The target is the Immunity protein 63 domain-containing protein from Paenibacillus, possibly just one domain of it.

Target sequence: MIYHANQIIEKITTLLQKTTIYDQQHHMKWVRAPFFDQEPFELSPYVQITDEGYVLQMYERNVQMLNKLTTDVDDVVYWILEDTIQLILHTDRLQRQQDSSYTARDEISIEEQANQAFSEIGGIYEQWHHQHRRSTLETP

Starting nanobody, numbered sequentially along the chain: EVQLVESGGGLVQAGGSLRLFCAASGFTVRTSLTAWLRQAPGKRREWVALIYPDGDTDYADSVKDRFTISRDNAKNTVSLQMNSLKPEDTAIYFCARLVMRQLDLWGQGTQVTVSS

Co-folded model of the target and the binder:
């Protein structure tokens, strides 16, 4: 069964809402971008939904770096979770560095914060995160 | 090779304006998350402005309504228009790209000095 983009987005945002790092009003646009942006973002997920499944695409300077078909919606969900969590964490760290109050969270590595976010999500996505499955998915 | 090069810094009187430029090579600014940061002498590097791939922008409270980040896709540059400059805006200004899978890319910086 092939899901519509909005069904996949709803699953992803439900999972992200379990985490302490996610803000729907601020971050939902990043969950939607892989499905609806017409121009490829540099090294960001792009997903084309077809009758045959989900085509995982990634570009750098208009050169296609990835063009891989999967019928497993969990590959799509996982891939976008990894990307969105990294973007949230990197932008949050950047923005917090101007704050005069320094907290213990500011000393925690991006990797540790990502591990925590995936532990809050749980299930196969946590397992796949610890297996570093993102690198496997992004191998042509 | 990927590279960011800042320009447009200089000396300006308080209340004046400057426009900084960030030229990118080896990648496209239109599809990248680009930031301006600054570091004053003896201070931590602080965030100033972000421009997202979709064109949305965010600003630090200290510069909001005075600074404007923008992007020129044809020239592959990101700019920072700085108006109503204050002595506390004196800093080295850097542009940076956030790469979601890899290291942050930084330029060498451009000095902005605002005299009272």
């Amino acid at each position: 069964m092939i899901y519509h983009a909005n069904q996949i987005i709803e699953k992803i945002t439900t999972l992200l809402q379990k985490t302490t790092i996610y803000d729907q009003q601020h971050h939902m646009k990043w969950v939607r971008a892989p499905f609806f942006d017409q121009e490829p973002f540099e090294l960001s997920p792009y997903v084309q939904i077809t009758d045959e499944g989900y085509v995982l695409q990634m570009y750098e300077r208009n050169v296609q770096m990835l063009n891989k078909l999967t019928t497993d919606v969990d590959d799509v969900v996982y891939w976008i979770l990894e990307d969105t969590i990294q973007l949230i964490l990197h932008t949050d760290r950047l923005q917090r560095q101007q704050d005069s109050s320094y907290t213990a969270r500011d000393e925690i590595s991006i990797e540790e914060q990502a591990n925590q976010a995936f532990s809050e999500i749980g299930g196969i996505y946590e397992q796949w995160h610890h297996q570093h499955r993102r690198s496997t998915l992004e191998t042509p | 090779e990927v590279q960011l090069v800042e320009s447009g810094g200089g000396l300006v009187q308080a209340g004046g304006s400057l426009r900084l430029f960030c030229a990118a090579s080896g990648f496209t600014v239109r599809t990248s998350l680009t930031a301006w940061l600054r570091q004053a002498p003896g201070k931590r590097r602080e965030w100033v402005a972000l421009i997202y791939p979709d064109g949305d922008t965010d600003y630090a409270d200290s510069v909001k309504d005075r600074f404007t980040i923008s992007r020129d896709n044809a020239k592959n540059t990101v700019s920072l228009q700085m108006n109503s400059l204050k002595p506390e805006d004196t800093a080295i200004y850097f542009c940076a790209r956030l790469v979601m899978r890899q290291l942050d890319l930084w330029g060498q910086g451009t000095q902005v000095t605002v005299s009272s």

All structures and binding effects here are model predictions, and experiments could tell a different story.

## Mutant 1: CDR1

The pair p.Thr28Tyr/p.Leu33Phe gives a much better predicted binder than the starting design. Thr28 only grazes the target's Glu42, whereas Tyr28 makes a backbone hydrogen bond to it and rests against target Arg61. Leu33 hardly reaches the target, but Phe33 packs against its Trp30, Phe41 and Leu87.

Larger aromatic rings probably fill space left empty before, though their contributions cannot be separated. This mutant becomes the template, the design on which further mutations are made.

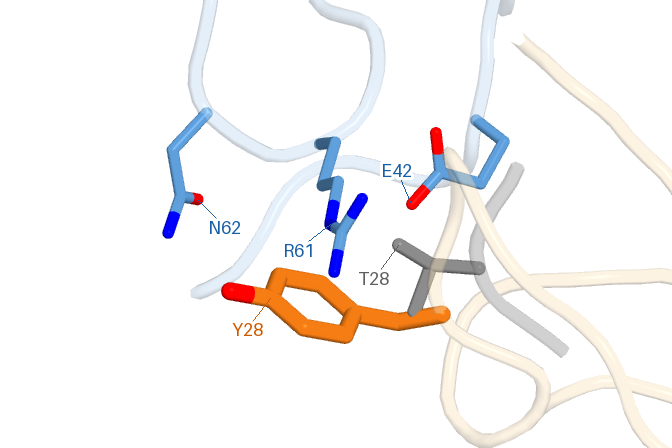
The p.Thr28Tyr site with target Glu42, Arg61 and Asn62, showing the old side chain in gray, the new in orange and target residues in blue. Here and below, any dashes link polar atoms that lie close in one sampled model; the text counts only contacts that most of the models share.

## Mutant 2: CDR2 and CDR3

With p.Tyr52Ala/p.Arg101Ile, the nanobody is a far poorer predicted binder and has no reliable pose. In the template, Tyr52 lies against the target's Trp30 and hydrogen-bonds to its Gln95, while Arg101 forms a salt bridge with target Asp83. Neither replacement can make those polar side-chain contacts, and either loss could be responsible.

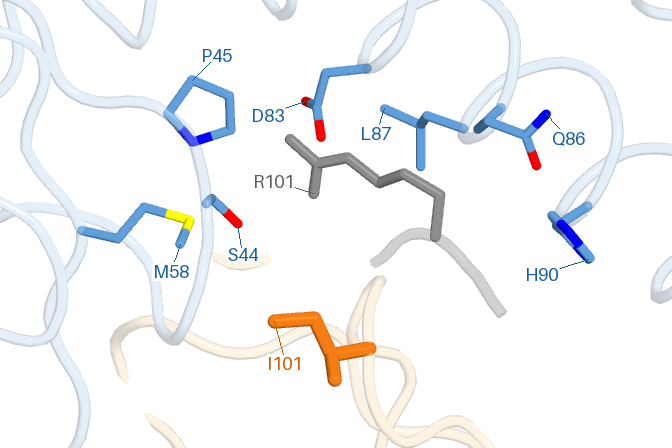
The p.Arg101Ile site among target residues including Ser44, Asp83, Gln86, Leu87 and His90.

## Mutant 3: position 31

On its own, p.Thr31Pro makes a much poorer predicted binder, with no dependable placement. Thr31 of CDR1 sits along target residues Glu39 to Phe41 and hydrogen-bonds to target Glu42, including backbone to backbone. Proline has neither a hydroxyl nor a backbone NH and restricts the loop's shape, which likely spoils this pairing.

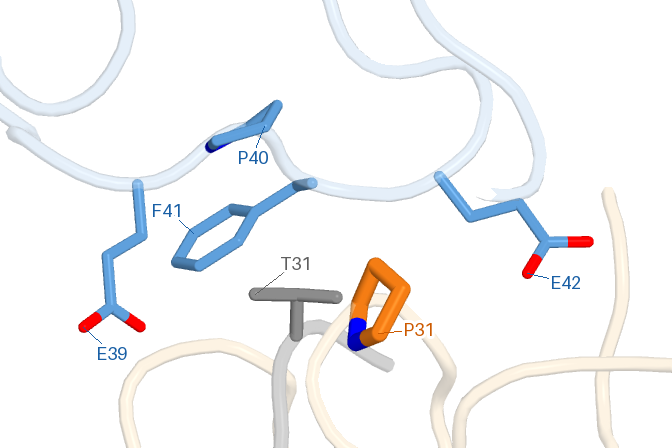
The p.Thr31Pro site beside target Glu39, Pro40, Phe41 and Glu42.

## Mutant 4: position 28

The p.Tyr28Asp mutant is a far poorer predicted binder, and its position on the target is uncertain. Aspartate removes the ring that leans on the target's Arg61. It also brings a negative charge near target Glu42, the partner in Tyr28's backbone hydrogen bond, so repulsion may add to the lost packing.

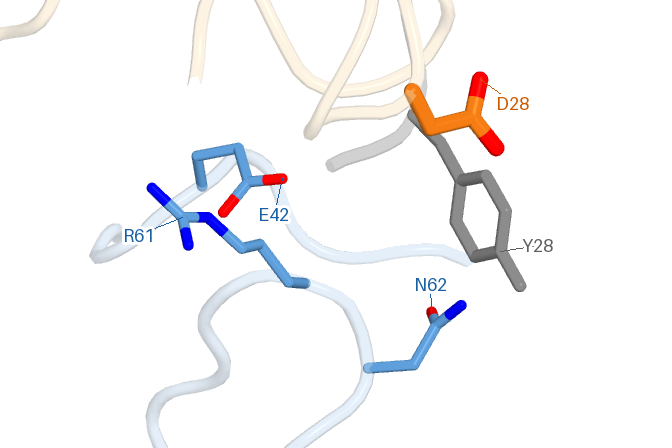
The p.Tyr28Asp site with target Glu42, Arg61 and Asn62.

## Mutant 5: position 103

Introducing p.Leu103Gly in CDR3 yields a better predicted binder. Leu103 only brushes the target's Leu94, and Gly103 has no consistent contact, so the benefit seems indirect. Glycine may let the loop settle differently: binder Leu98 now packs against target Leu94, and binder Met100 gains packing on target Leu87 and a backbone hydrogen bond to His90.

Some contacts disappear, including binder Arg97's salt bridge to target Glu60 and Tyr28's backbone bond to target Glu42. The mutant becomes the new template.

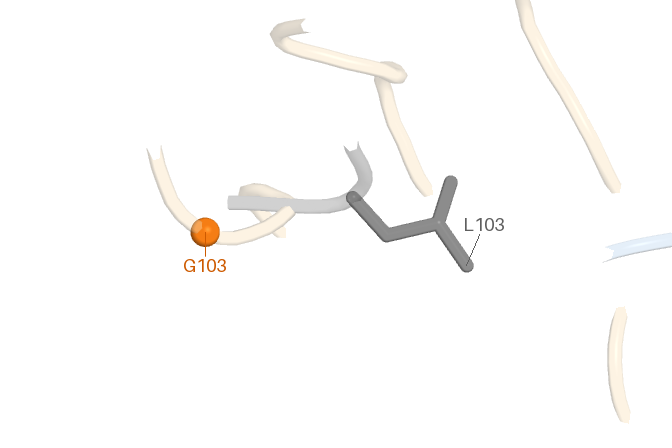
The p.Leu103Gly site, with no target residue near enough to draw.

## Mutant 6: positions 56 and 101

Combining p.Asp56Tyr/p.Arg101Leu produces a much poorer predicted binder that lacks a convincing pose. In this template, Asp56 of CDR2 pairs with the target's Lys29, and Arg101 of CDR3 with its Glu138. Neutral replacements cannot form these salt bridges, a plausible cause of the decline.

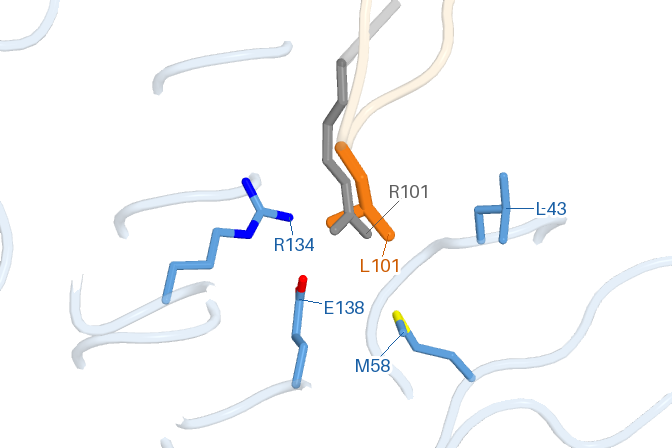
The p.Arg101Leu site with target Leu43, Met58, Arg134 and Glu138.

## Mutant 7: positions 56 and 97

The p.Asp56Glu/p.Arg97Tyr mutant is a far poorer predicted binder. Glu56 keeps the salt bridge to target Lys29, and Tyr97 skims target Glu42 just as Arg97 does, so the direct contacts explain little. Elsewhere, binder Leu50 leaves target Leu94 and Met100 loses its backbone bond to target His90, suggesting a shifted fit.

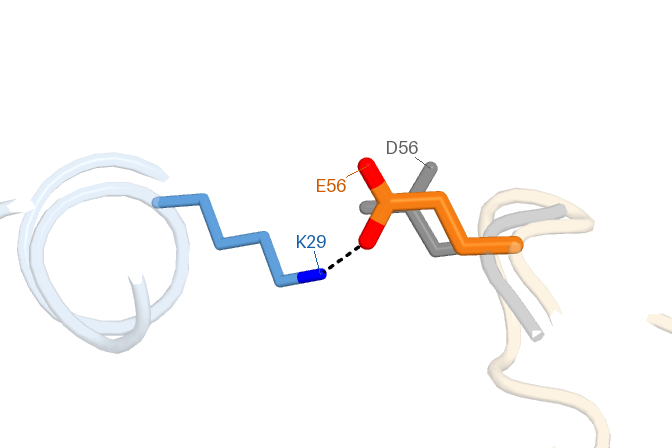
The p.Asp56Glu site next to target Lys29.

## Mutant 8: positions 33 and 50

A much poorer predicted binder, with no trustworthy pose, results from p.Phe33Leu/p.Leu50Lys. Phe33 packs against the target's Trp30, Phe41, Leu87 and Thr91, and Leu50 of CDR2 against its Leu94. Shrinking the first and charging the second both seem ill suited to this largely hydrophobic surface.

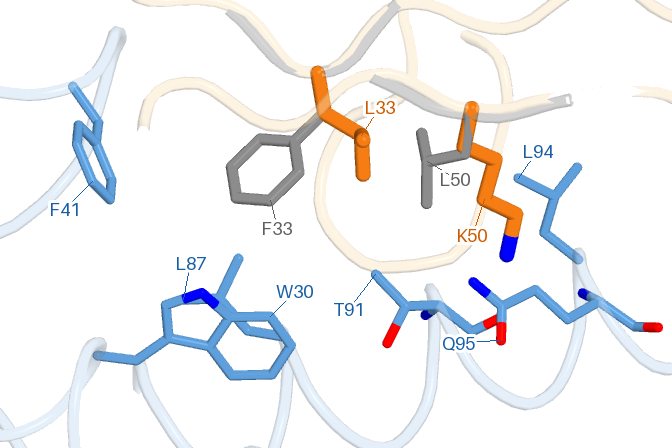
The p.Phe33Leu/p.Leu50Lys sites with target Trp30, Phe41, Leu87, Thr91, Leu94 and Gln95.

## Mutant 9: positions 58 and 97

With p.Asp58Thr/p.Arg97Val, the design is a far poorer predicted binder. Thr58 preserves Asp58's hydrogen bond to target Gln95, and Val97 gives up only a glancing touch on target Glu42. The damage may lie further off, since binder Thr31 and framework Trp47 lose their backbone pairings with target Glu42 and Gln97, respectively.

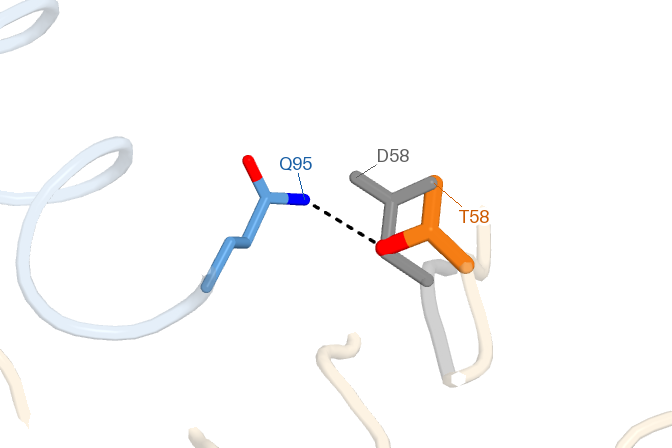
The p.Asp58Thr site beside target Gln95.

## Mutant 10: position 101

The single mutation p.Arg101Met gives a much poorer predicted binder that cannot be placed with confidence. Arg101 lies against the target's Arg134 despite their like charges, hydrogen-bonds to the backbone of target Leu43 and forms the salt bridge with target Glu138. Methionine is long and flexible too, so the charged, hydrogen-bonding tip is probably what matters. The isoleucine and leucine mutants fit that reading.

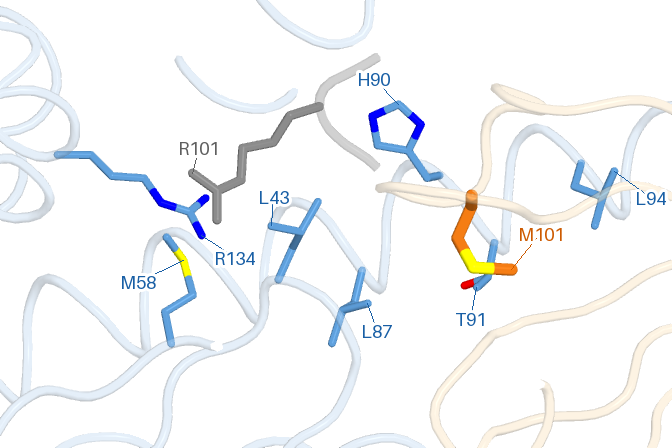
The p.Arg101Met site among target residues including Leu43, Met58, His90 and Arg134.

## Mutant 11: positions 54 and 100

The pair p.Asp54Asn/p.Met100Phe makes a far poorer predicted binder. Asn54 barely meets target Lys29, where Asp54 forms a salt bridge. Phe100 keeps Met100's packing on target Leu87 and His90 and adds Thr91, but loses the backbone bond to His90. Binder Leu37 and Leu50 also come away from target Leu94. Lost charge, added bulk or both may be responsible.

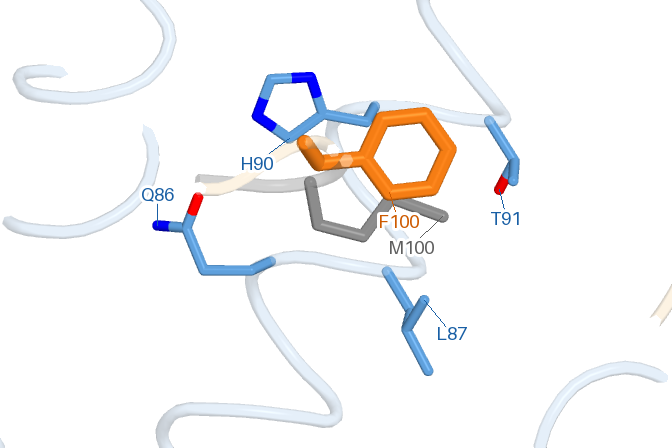
The p.Met100Phe site with target Gln86, Leu87, His90 and Thr91.

## Mutant 12: positions 31 and 53

The p.Thr31Trp/p.Pro53Ser mutant is a poorer predicted binder. Trp31 packs against the target's Glu39 and Phe41 but forfeits Thr31's hydrogen bonding to Glu42. In CDR2, Ser53 fails to keep Pro53's contact with target Phe41. The new packing apparently does not make up for these losses.

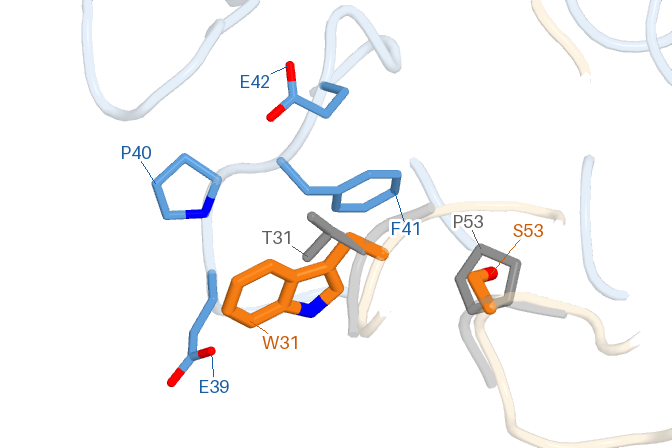
The p.Thr31Trp/p.Pro53Ser sites along target Glu39, Pro40, Phe41 and Glu42.

## Mutant 13: positions 97 and 98

Changing CDR3 by p.Arg97Ser/p.Leu98Tyr gives a much poorer predicted binder. Ser97 has no lasting target contact, and Tyr98 lies on target Leu87 and His90 instead of Leu98's partner, Leu94. The effect seems to spread to CDR1, where Arg30 loses its salt bridge to target Glu39 and Thr31 its hydrogen bonding to target Glu42.

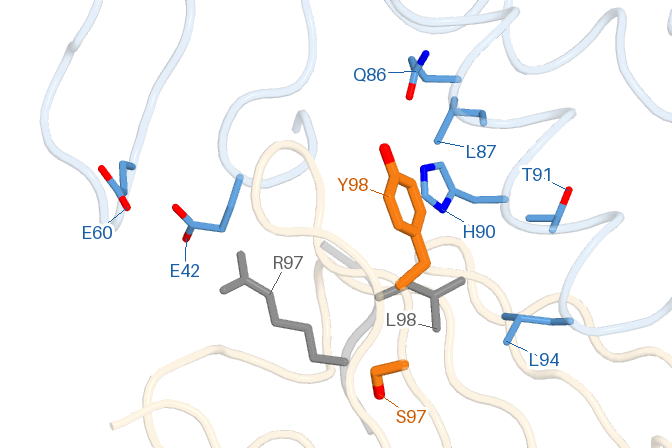
The p.Arg97Ser/p.Leu98Tyr sites with target residues including Glu42, Glu60, Leu87, His90 and Leu94.

## Mutant 14: positions 26 and 98

With p.Gly26Asn/p.Leu98Ser, the nanobody is a far poorer predicted binder, and no credible pose emerges. Gly26 of CDR1 makes a backbone hydrogen bond to target Arg61, perhaps in a conformation that asparagine holds less easily. Serine, small and polar, is also an unlikely substitute for Leu98 against target Leu94.

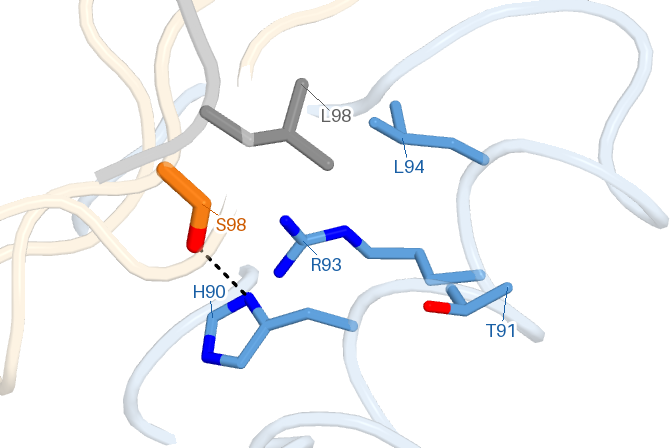
The p.Leu98Ser site with target His90, Thr91, Arg93 and Leu94.

## Mutant 15: positions 31 and 100

The p.Thr31Asn/p.Met100Lys mutant is about as good a predicted binder as the template. Asn31 retains the backbone pairing with target Glu42, though not Thr31's additional hydrogen bond. Lys100 keeps the packing on target Leu87 and the backbone bond to His90, adding a salt bridge to target Asp83 and a hydrogen bond to Ser44. Both changes may be tolerated, or one may offset the other. The template stays.

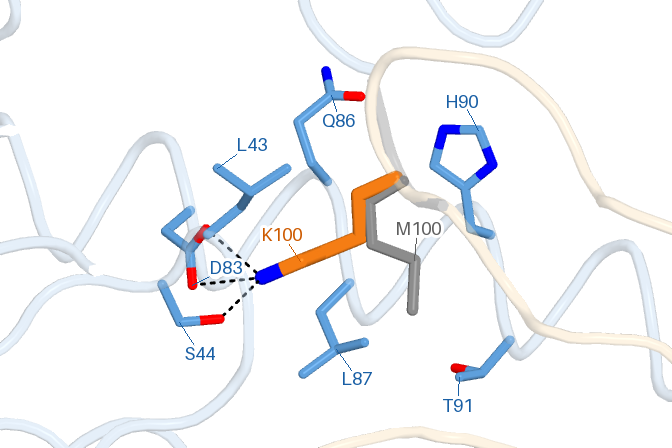
The p.Met100Lys site among target residues including Ser44, Asp83, Leu87 and His90.

## Mutant 16: positions 28 and 58

Together, p.Tyr28Asn/p.Asp58Leu make a much poorer predicted binder with no well-defined pose. Tyr28 here packs against and hydrogen-bonds to target Asn62, which the shorter asparagine may not reach. Leucine's side chain cannot reproduce Asp58's hydrogen bond to target Gln95.

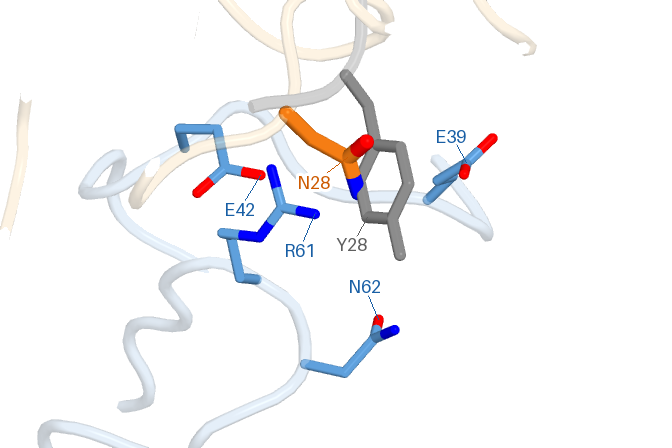
The p.Tyr28Asn site with target Glu39, Glu42, Arg61 and Asn62.

## Mutant 17: position 58

Alone, p.Asp58Glu gives a poorer predicted binder. Glu58 still hydrogen-bonds to the target's Gln95 and also reaches its His26, but binder Tyr52 loses its own bond to Gln95. The longer side chain may disturb the arrangement around that shared partner.

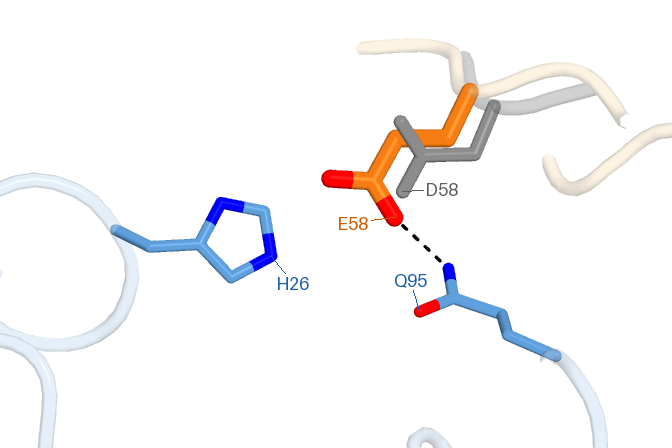
The p.Asp58Glu site with target His26 and Gln95.

## Mutant 18: positions 100 and 104

The CDR3 pair p.Met100Ser/p.Asp104Leu is a much better predicted binder. Where Met100 contacts target Leu87 and His90, Ser100 hydrogen-bonds to target Asp83 and Arg134 while packing against Asp83, Gln86 and Leu87. Asp104 has no regular contact, and Leu104 only lightly touches target Leu94.

Binder Arg97 regains its salt bridge to target Glu60, and Tyr28 its backbone bond to target Glu42, although Leu98 leaves target Leu94. A small hydroxyl-bearing residue may seat the loop more closely, but removing Asp104's charge could matter too. Both mutations are kept.

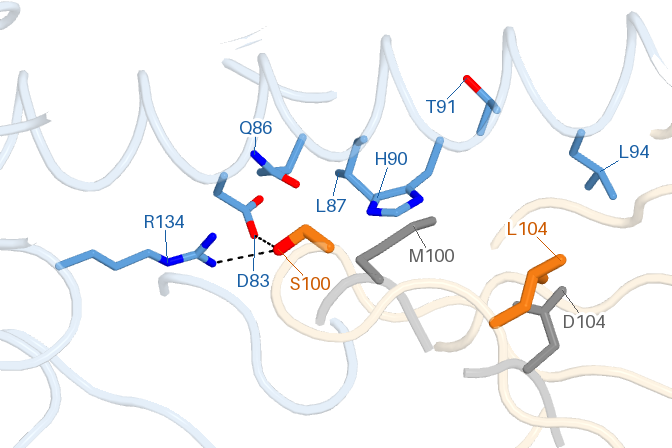
The p.Met100Ser/p.Asp104Leu sites with target residues including Asp83, Gln86, Leu87, Leu94 and Arg134.

## What this target wants

Mutant 18 is the best design overall and a far better predicted binder than the start, with a confidently modelled interface. It carries p.Thr28Tyr/p.Leu33Phe/p.Met100Ser/p.Leu103Gly/p.Asp104Leu.

Final sequence: EVQLVESGGGLVQAGGSLRLFCAASGFYVRTSFTAWLRQAPGKRREWVALIYPDGDTDYADSVKDRFTISRDNAKNTVSLQMNSLKPEDTAIYFCARLVSRQGLLWGQGTQVTVSS

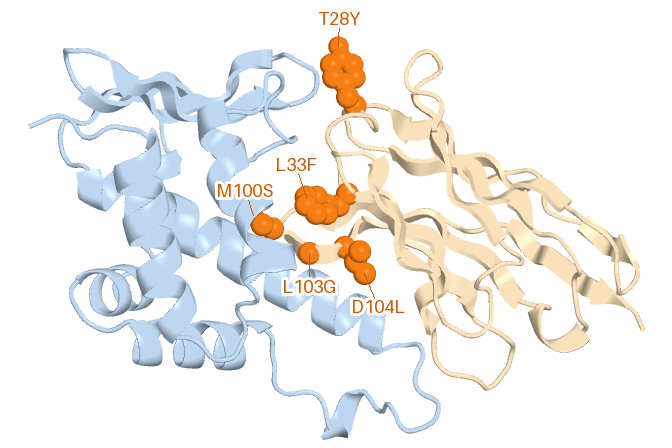
The final complex, with the target in pale blue, the binder in pale orange and side chains that differ from the start as orange spheres.

In CDR1, the predictions favor aromatic rings: Tyr28 against target Arg61 and Asn62, and Phe33 against target Trp30 and Leu87. Position 31 suits a small polar residue that preserves backbone pairing with target Glu42.

Around CDR2, they favor keeping hydrophobic Leu50 and framework Leu37 and Trp47 on target Leu94. The binder's Asp54 and Asp56 complement target Lys29, while its Tyr52 and Asp58 share target Gln95.

In CDR3, they favor Arg101 facing target Glu138, a flexible Gly103, and Ser100 together with Leu104. Arg97 and Leu98 look worth retaining, though neither was changed alone.

The clearest things to avoid are aspartate at binder position 28, proline at 31, glutamate at 58 and a hydrophobic replacement for Arg101. An added contact is no guarantee of better predicted binding, especially when hydrogen bonds are lost elsewhere.